# A nanobody on a DUF4097 beta-strand repeat protein: reading the interface edit by edit

The target is a DUF4097 family beta strand repeat-containing protein from Actinomycetes, and the sequence shown may be one domain of it.

Target sequence: AQGTVKLDETASAHLTLMAGDVTVGRLGGPARITTQKGDLHITEAQRGTVELTTQAGDITIGTARGVSATLDAGTAYGRVHNALTNTEGAAAGLTIRATTSYGDITARSN

Starting nanobody, the first baseline, with both chains numbered sequentially: DVQLQESGGGLVQAGGSLRLSCAASGSSSSFYMQGWWRQAPGKEREFVARITDDGATTLADSVKGRFTISIDSAENTLALQMNRLKPEDTAVYYCFAFDDEPYWGQGTQVTVSS

Structure prediction before any mutation:
């Protein structure tokens, strides 16, 4: 699949693209979103395992207010900006796994 | 095979400007993403700026307001305009292009003296 995907609100997401940006406003549960070329953006994630993968592009993800999250992120030629302020380690209700190669990864508490 | 060649590097005093260019040769002239990374001695290569095929640009926080990335449509070359240069900008600057696989240039040295 190609093109830009925008979802305002969804309970979960499973998307695989070769090219295109994906934006999710409110994500209520688990997700696996993969592209090769494009940015991945989630405004507010709530719970579960959220796995975001691109190769050329940025990954940005915010947590919903009051949500504890952990971040497992990696990029080969970019920076990881972990700005999560409400974490509980292994007890967190939201696990974020984010991978890119040619781009930055940003996680922040909303 | 795609080959990228940077030009425009050199020695400049702090506060000065330089314009880097990157020419592509080989079998492909169409890229999803083009950009610039830089590497200072003893440090890892770090992102500076990129532009995607829809014209969207992204710059690193450390260079926003001072650097501009563009594609020169007349010459079909990638450019990096670097203004108000600081000693901290001293590095080898690498041109980068990506479509289905990454391509890197050989690098051009930029040295900013006090």
């Amino acid at each position: 699949a190609q093109g830009t995907v925008k979802l305002d609100e969804t309970a979960s997401a499973h998307l695989t693209l070769m090219a295109g940006d994906v934006t999710v406003g409110r994500l209520g549960g688990p997700a696996r979103i993969t592209t090769q070329k494009g940015d991945l953006h989630i405004t507010e994630a709530q719970r579960g395992t959220v796995e975001l993968t691109t190769q050329a592009g940025d990954i940005t993800i915010g947590t919903a207010r009051g949500v504890s999250a952990t971040l497992d992120a990696g990029t080969a030629y970019g920076r990881v900006h972990n700005a999560l302020t409400n974490t509980e380690g292994a007890a967190a209700g939201l696990t974020i796994r984010a991978t890119t190669s040619y781009g930055d990864i940003t996680a922040r508490s909303n | 095979d795609v080959q990228l060649q940077e030009s425009g590097g050199g020695l400049v005093q702090a506060g000065g400007s330089l314009r880097l260019s990157c020419a592509a040769s080989g079998s492909s002239s169409s890229f999803y993403m083009q950009g610039w990374w830089r590497q200072a001695p003893g440090k890892e290569r770090e992102f500076v700026a990129r532009i995607t095929d829809d014209g969207a640009t992204t710059l690193a926080d450390s260079v926003k307001g001072r650097f501009t990335i563009s594609i020169d449509s007349a010459e079909n070359t990638l450019a990096l305009q670097m203004n108000r240069l600081k000693p901290e900008d001293t590095a080898v600057y690498y041109c980068f292009a990506f479509d289905d696989e990454p391509y890197w240039g050989q690098g051009t040295q930029v040295t900013v003296s006090s």

The structures, and the effects of every edit, come from computation on modelled interfaces, not from experiment.

## CDR3 and CDR1 beside target Tyr102 and Lys37

Gain, loss or no change from Phe96 to Trp together with Pro102 to Asp, both in the binder's CDR3?

A large predicted loss. In the baseline, Phe96 and Pro102 both rest against the target's Tyr102. With the edits, the model offers no reliable placement for either new side chain, so there are no new contacts to read. One likely factor is that Asp102 puts a charge where an uncharged residue met an aromatic ring. The baseline stays as it was.

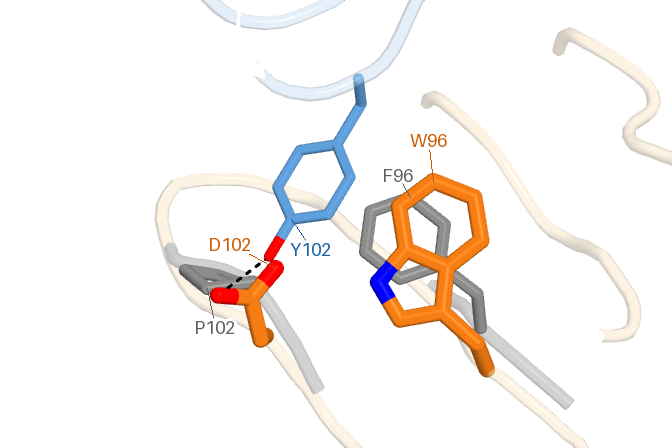
Close-up of Phe96 to Trp and Pro102 to Asp, with the old side chains in gray, the new ones in orange and the target's Tyr102 in blue. Here and below, any dashes link polar atoms that lie close in one sampled model; the text goes by what most predictions agree on, which may be fewer bonds.

If Tyr32 in CDR1 were changed to Arg, and Phe96 in CDR3 to Tyr, would you call the result a stronger or weaker binder?

Much weaker, by prediction. Tyr32 lies against the target's Lys37 and Ala56 and hydrogen-bonds to the backbone of Gly38, while Phe96 sits on target Tyr102. Neither replacement is placed with confidence. Arg32 swaps an aromatic ring for a positive charge close to Lys37, which is also positive, and that probably hurts. The share due to Tyr96 can't be separated. The baseline is unchanged.

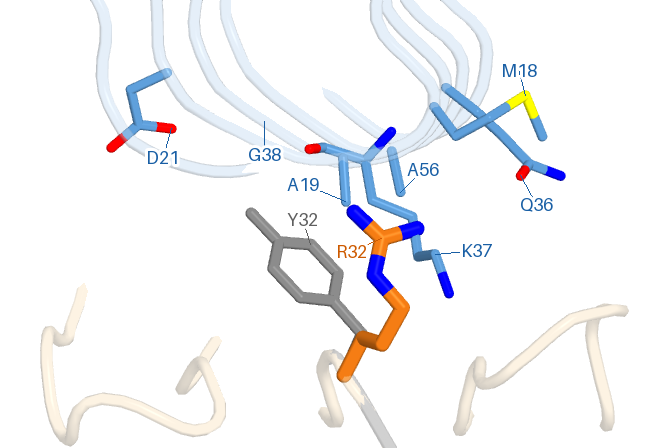
Close-up of Tyr32 to Arg, laid onto the earlier design's pose, with target residues including Lys37, Gly38 and Ala56.

## CDR2 near target Asp58 and Gln2

True or false: Ser28 to Ile in CDR1, made with Thr58 to Lys in CDR2, strengthens binding to the target.

True; binding is predicted to improve, and plainly. Thr58 only grazes the target's Asp58, whereas Lys58 forms salt bridges with both Asp58 and Asp104. Residue 28 has no lasting contact before or after. Elsewhere, the backbone of binder Asp100 gains a hydrogen bond to target Gln36, and Arg50 gives up its salt bridge with target Asp39. The new opposite-charge pairing is the likeliest reason for the gain, though the two edits were not tried apart. Both carry forward, so the baseline now has Ile28 and Lys58.

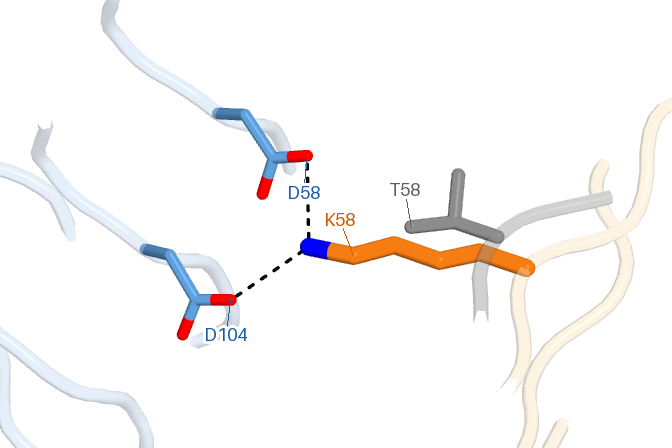
Close-up of Thr58 to Lys, with the target's Asp58 and Asp104.

Gain, loss or no change from Thr52 to Ile plus Asp53 to Ser, neighbors in CDR2?

A gain, again a plain one in the prediction. The contacts do not explain it. Neither original residue holds a steady contact with the target; Ile52 has none either, and Ser53 merely brushes the target's Gln2. Meanwhile, Arg50 loses its salt bridge with target Asp58, and the backbone hydrogen bond from Asp100 to Gln36 disappears. Both edits are kept, and the baseline now carries Ile28, Ile52, Ser53 and Lys58.

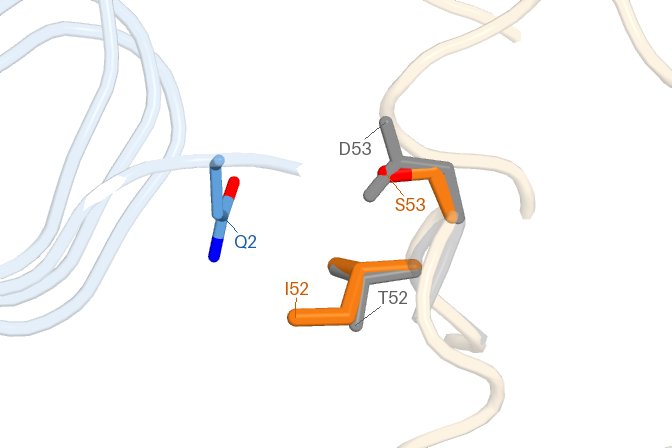
Close-up of Thr52 to Ile and Asp53 to Ser, with the target's Gln2.

## CDR1 and CDR2 across the target surface

If Tyr32 in CDR1 were changed to Leu, and Lys58 in CDR2 back to Thr, would you call the result a stronger or weaker binder?

Weaker, and the predicted drop is large. In the current baseline, Tyr32 covers the target's Gln2, Lys37 and Ala56, while Lys58 holds its salt bridges to Asp58 and Asp104. The model cannot settle either new side chain. Thr58 has no charge to offer the two acids, and Leu32 lacks an aromatic ring, so both edits may contribute. The baseline keeps Tyr32 and Lys58.

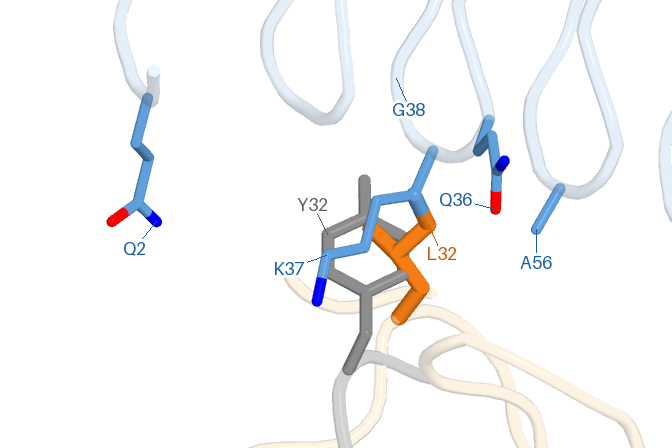
Close-up of Tyr32 to Leu, with target residues including Gln2, Lys37 and Ala56.

True or false: Ser30 to Asp in CDR1, made with Asp54 to Ser in CDR2, strengthens binding to the target.

False; predicted binding is essentially unchanged. Neither position holds a steady contact with the target, before or after the edits. That fits the flat result: side chains that do not meet the target have little direct influence on it. The baseline stays put.

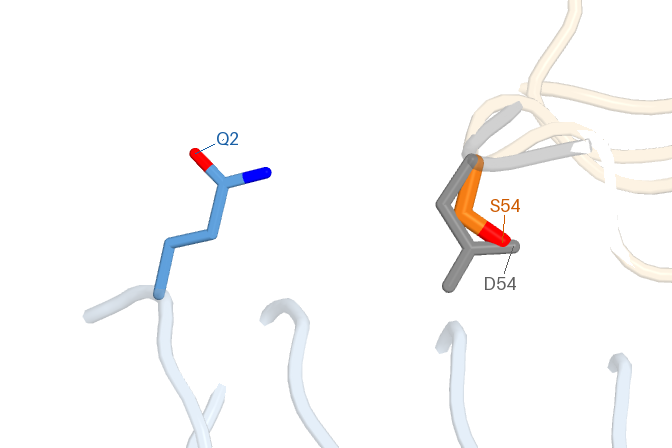
Close-up of Asp54 to Ser, with the target's Gln2.

Gain, loss or no change from Tyr32 to Ala in CDR1 and Ile52 to Tyr in CDR2?

A loss, and a large one by prediction. Tyr32 spans target Gln2, Lys37 and Ala56, while Ile52 has no steady contact to lose. The model finds no dependable position for Ala32 or Tyr52. Ala is far smaller than Tyr, so lost coverage at position 32 is a reasonable suspect, but a cost from the bulkier Tyr52 is not ruled out. Neither edit is adopted.

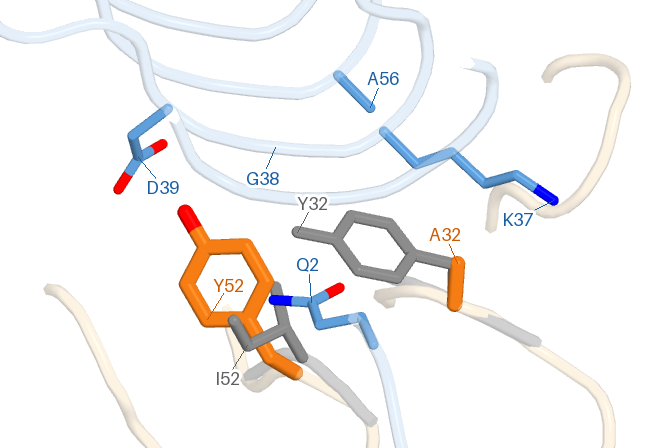
Close-up of Tyr32 to Ala and Ile52 to Tyr, laid onto the earlier design's pose, with target residues including Gln2, Lys37 and Ala56.

## CDR1 and its neighbors around Lys37

If Tyr32 in CDR1 were changed to Arg, and Phe98 in CDR3 to Tyr, would you call the result a stronger or weaker binder?

Far weaker, according to the model. Phe98 has the broadest reach in the baseline interface, touching the target's Gln36, Lys37, Gln55, Ala56 and Tyr102, and Tyr32 works beside it on Gln2, Lys37 and Ala56. Both replacements lack a trustworthy pose. Arg32 again brings positive charge toward Lys37, a plausible cost. Whether Tyr98 would be tolerated by itself stays open. The baseline is retained.

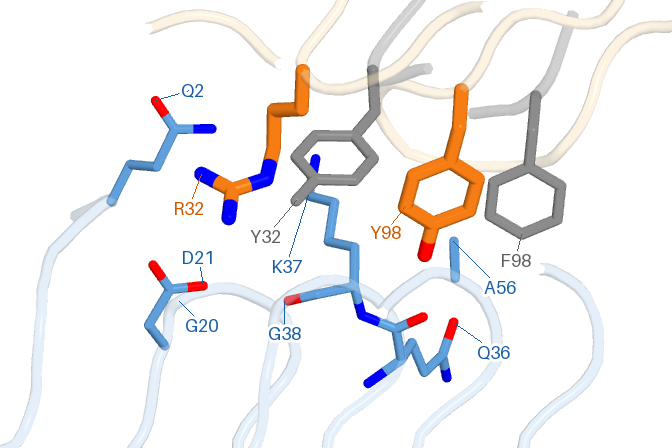
Close-up of Phe98 to Tyr and Tyr32 to Arg, with target residues including Gln2, Gln36, Lys37 and Ala56.

True or false: Ser30 to Asp in CDR1, made with Ser53 to Asp in CDR2, strengthens binding to the target.

False; the prediction barely moves. Position 30 remains without a steady contact. At position 53, Ser only skims target Gln2, while Asp makes a hydrogen bond to it. That extra bond brings no visible benefit, perhaps because a single polar contact adds little here. The baseline keeps both serines.

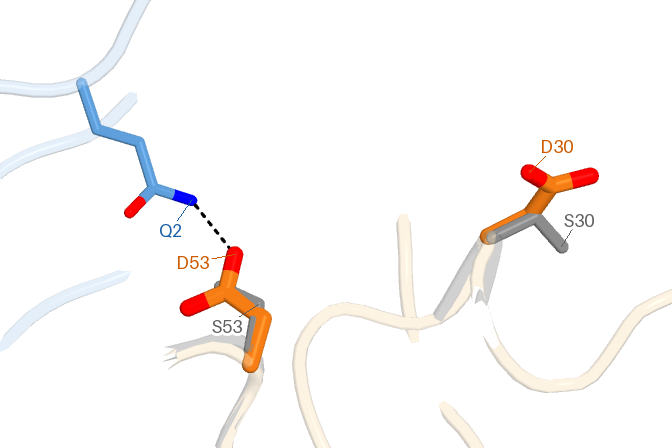
Close-up of Ser53 to Asp and Ser30 to Asp, with the target's Gln2.

Gain, loss or no change from Tyr32 to Pro in CDR1 with Asp100 to Lys in CDR3?

Loss, and the model makes it a heavy one. Asp100 forms a salt bridge with the target's Lys37, and Tyr32 lies against that same lysine as well as Gln2 and Ala56. No confident placement emerges for Pro32 or Lys100. Lys100 would set positive against positive where opposite charges had paired, which likely counts against it; Pro32 also gives up the aromatic ring. The baseline does not change.

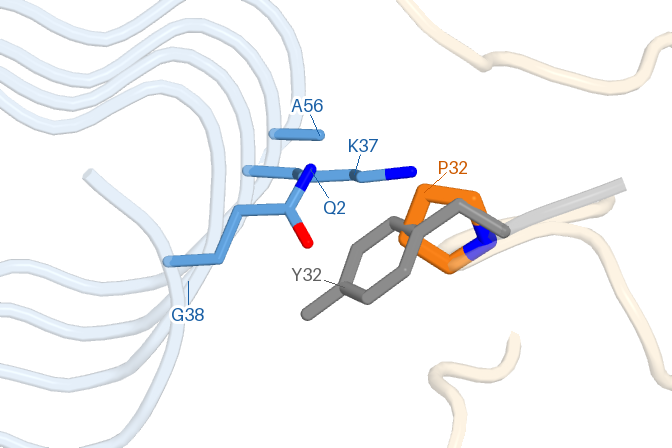
Close-up of Tyr32 to Pro, with the target's Gln2, Lys37, Gly38 and Ala56.

## The aromatics and acids of CDR3

If Phe96 were changed to Thr and Asp99 to Glu, both in CDR3, would you call the result a stronger or weaker binder?

Weaker, by a wide predicted margin, although this time the contacts can be read. Thr96 still touches the target's Tyr102 and adds a hydrogen bond to it. Glu99 keeps the salt bridge with Lys37. Around them, Met33 leaves Ala56 for Tyr102, Trp104 also reaches Tyr102, and Arg45 lets go of Tyr77. Thr is smaller than Phe and not aromatic, so weaker packing may be part of the cost, but the contact list does not account for so large a drop. The baseline holds.

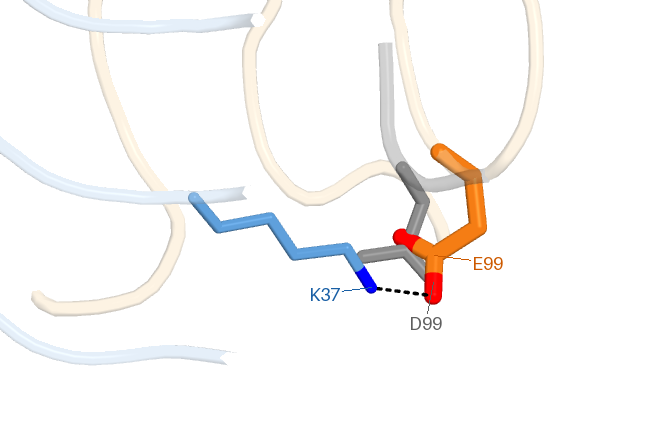
Close-up of Asp99 to Glu, with the target's Lys37.

True or false: Tyr32 to Leu in CDR1, made with Phe98 to Leu in CDR3, strengthens binding to the target.

False; binding is predicted to get much weaker. Both original side chains lie on target Lys37 and Ala56, with Tyr32 also reaching Gln2 and Phe98 reaching Gln36, Gln55 and Tyr102. The model is unsure where either leucine goes. Leu is greasy but has no aromatic ring, which suggests that hydrophobicity alone does not fill these two places. The baseline keeps its Tyr and Phe.

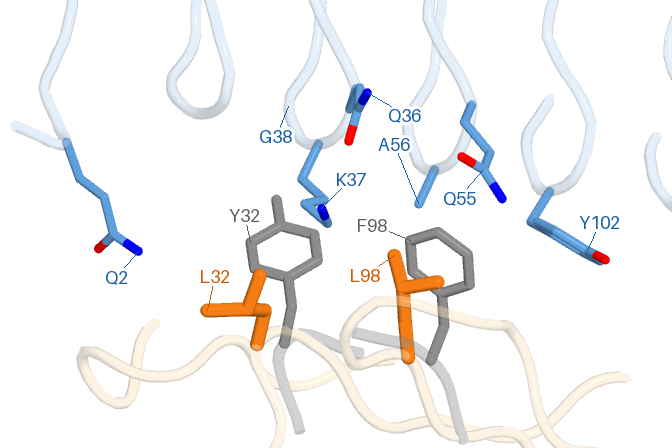
Close-up of Phe98 to Leu and Tyr32 to Leu, with target residues including Gln2, Lys37, Ala56 and Tyr102.

Gain, loss or no change from Arg50 to Ile in CDR2 and Phe98 to Asn in CDR3?

The model calls it a large loss. Arg50 now makes only a marginal contact with target Asp58, whereas Phe98 touches five target residues, from Gln36 to Tyr102. Neither Ile50 nor Asn98 gets a reliable pose. Asn is smaller and polar, a poor stand-in for a broad aromatic surface, so position 98 is the likelier source of trouble, without being proven so. The baseline is not altered.

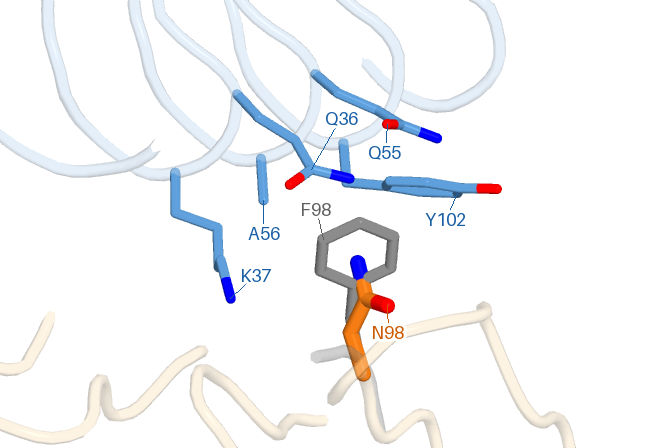
Close-up of Phe98 to Asn, laid onto the earlier design's pose, with the target's Gln36, Lys37, Gln55, Ala56 and Tyr102.

If Tyr32 in CDR1 were changed to Glu, and Phe96 in CDR3 to Gly, would you call the result a stronger or weaker binder?

Much weaker, as predicted. Glu32 carries the charge that should suit target Lys37, yet the pair of edits fails to give a confident pose. Tyr32 had also covered Gln2 and Ala56, and Phe96 had rested on Tyr102. Two aromatic side chains vanish together, and Gly has no side chain to replace one, which probably outweighs any attraction to the lysine. The baseline remains in place.

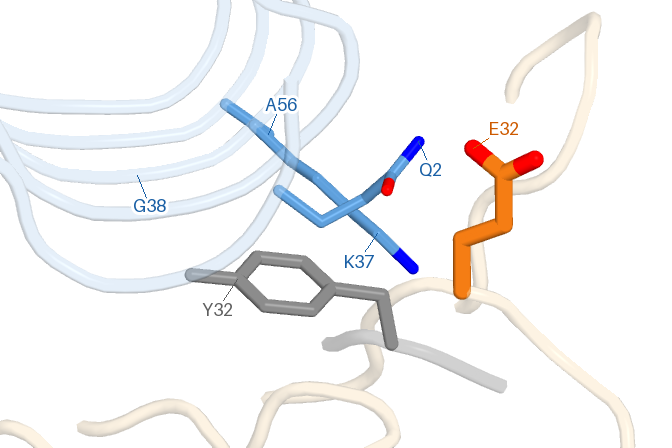
Close-up of Tyr32 to Glu, with the target's Gln2, Lys37, Gly38 and Ala56.

## Tyr32 with the CDR3 contacts

True or false: Tyr32 to Phe in CDR1, made with Phe98 to Leu in CDR3, strengthens binding to the target.

False; predicted binding gets plainly weaker, though not drastically. Phe32 keeps Lys37 and Ala56 but loses Gln2. Leu98 retains only Tyr102 of the five target residues Phe98 touched, and Asp99 loses its salt bridge with Lys37. The narrower reach of Leu98 is a likely contributor. With Leu98 also present, Leu32 fared far worse than Phe32 does here, which points to the value of an aromatic ring at position 32. The baseline stands.

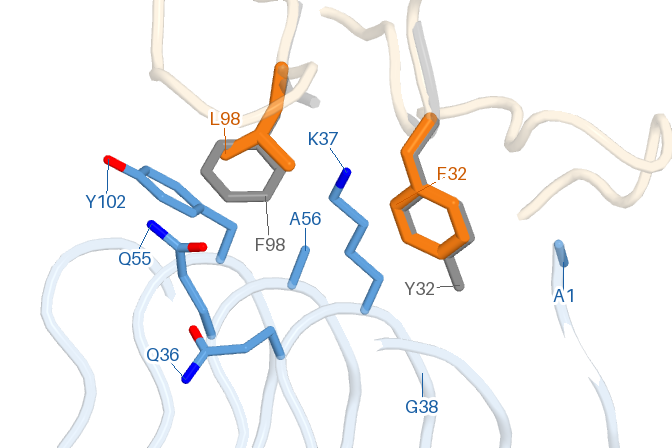
Close-up of Phe98 to Leu and Tyr32 to Phe, with target residues including Lys37, Gln55, Ala56 and Tyr102.

Gain, loss or no change from Asp99 to Met and Asp100 to Gly, side by side in CDR3?

A loss, predicted to be large. Both aspartates form salt bridges with the target's Lys37. Met and Gly are uncharged, so neither can restore that pairing, and the model finds no firm position for them. Losing both negative charges facing the lysine is the probable reason, though the edits do not show which acid matters more. The baseline retains both.

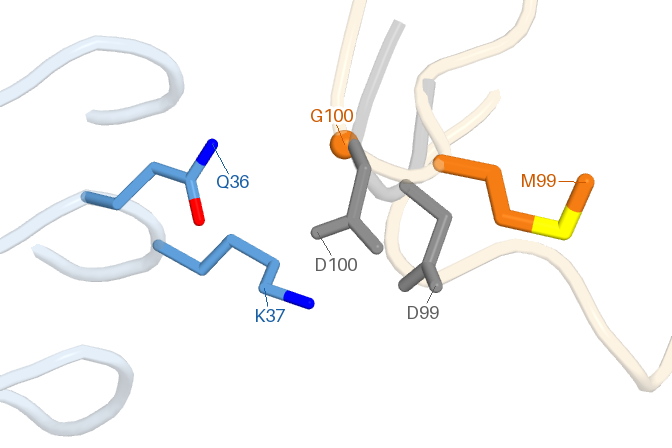
Close-up of Asp99 to Met and Asp100 to Gly, laid onto the earlier design's pose, with the target's Gln36 and Lys37.

If Tyr32 in CDR1 were changed to Trp, and Asp99 in CDR3 to Arg, would you call the result a stronger or weaker binder?

Weaker, a clear but not extreme drop in the prediction. Trp32 sits on target Lys37 and Gly38, without the earlier contacts to Gln2 and Ala56. Arg99 trades the salt bridge with Lys37 for a hydrogen bond from its own backbone, while the backbone of Asp100 picks up one to Gln36. Placing Arg near a lysine swaps attraction for repulsion, a likely part of the cost. The baseline is kept.

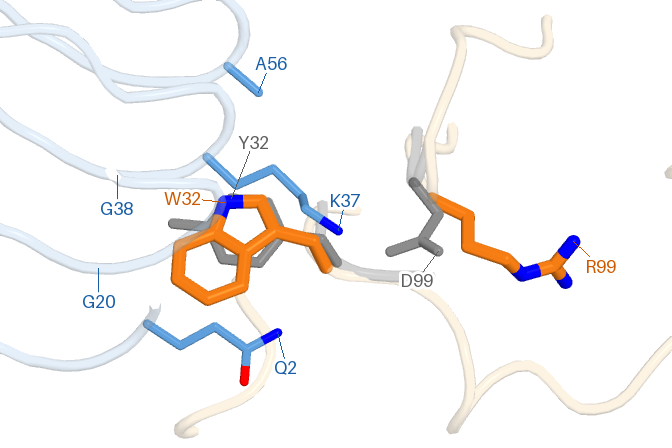
Close-up of Tyr32 to Trp and Asp99 to Arg, with target residues including Gln2, Lys37, Gly38 and Ala56.

True or false: Tyr32 to Arg in CDR1, made with Pro102 to Phe in CDR3, strengthens binding to the target.

False; the model predicts much weaker binding. Tyr32 gives up its place over Gln2, Lys37 and Ala56, and Pro102 its contact with target Tyr102, with no dependable pose for either replacement. Positive charge near Lys37 is again a plausible problem. Phe102 might have been expected to suit an aromatic neighbor, but its own effect is hidden by the company it keeps. The baseline is unchanged.

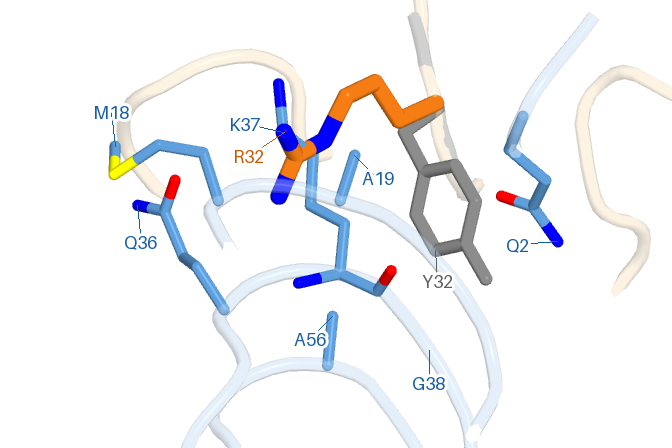
Close-up of Tyr32 to Arg, laid onto the earlier design's pose, with target residues including Gln2, Lys37, Gly38 and Ala56.

## The final design

The best design overall is the starting nanobody with Ser28 to Ile, Thr52 to Ile, Asp53 to Ser and Thr58 to Lys. It is predicted to bind far better than the start, and its modelled interface is confident.

Final nanobody: DVQLQESGGGLVQAGGSLRLSCAASGSISSFYMQGWWRQAPGKEREFVARIISDGATKLADSVKGRFTISIDSAENTLALQMNRLKPEDTAVYYCFAFDDEPYWGQGTQVTVSS

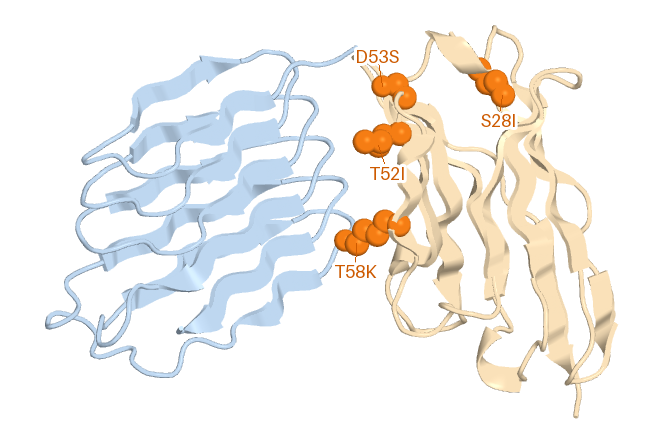
The whole final complex, with the target in pale blue, the binder in pale orange and the side chains that differ from the start as orange spheres.

## What this target wants from a binder

The predictions favor an aromatic side chain at position 32, over target Gln2, Lys37 and Ala56. Tyr is the best choice tried. Arg, Leu, Ala, Pro and Glu all came with large losses, Phe and Trp with smaller ones, but always alongside a second edit.

In CDR3, they favor keeping Phe98, whose broad contact no replacement matched, and Phe96 against Tyr102. Pro102 is also best left alone. None of these positions was tested in isolation, so the cost of each single change is uncertain.

Target Lys37 calls for negative charge, supplied by Asp99 and Asp100. Neutral or positive replacements are best avoided; Glu99 kept the salt bridge, but its own effect is unclear. Target Asp58 and Asp104 call for a positive side chain, and Lys58 fits both.

Positions 30, 53 and 54 appear forgiving. Ile28 and Ile52 came with gains that their contacts do not explain, so they are worth keeping but not worth turning into a rule. Met33, Trp37, Arg45 and Trp104 also touch the target, but no edit tested them.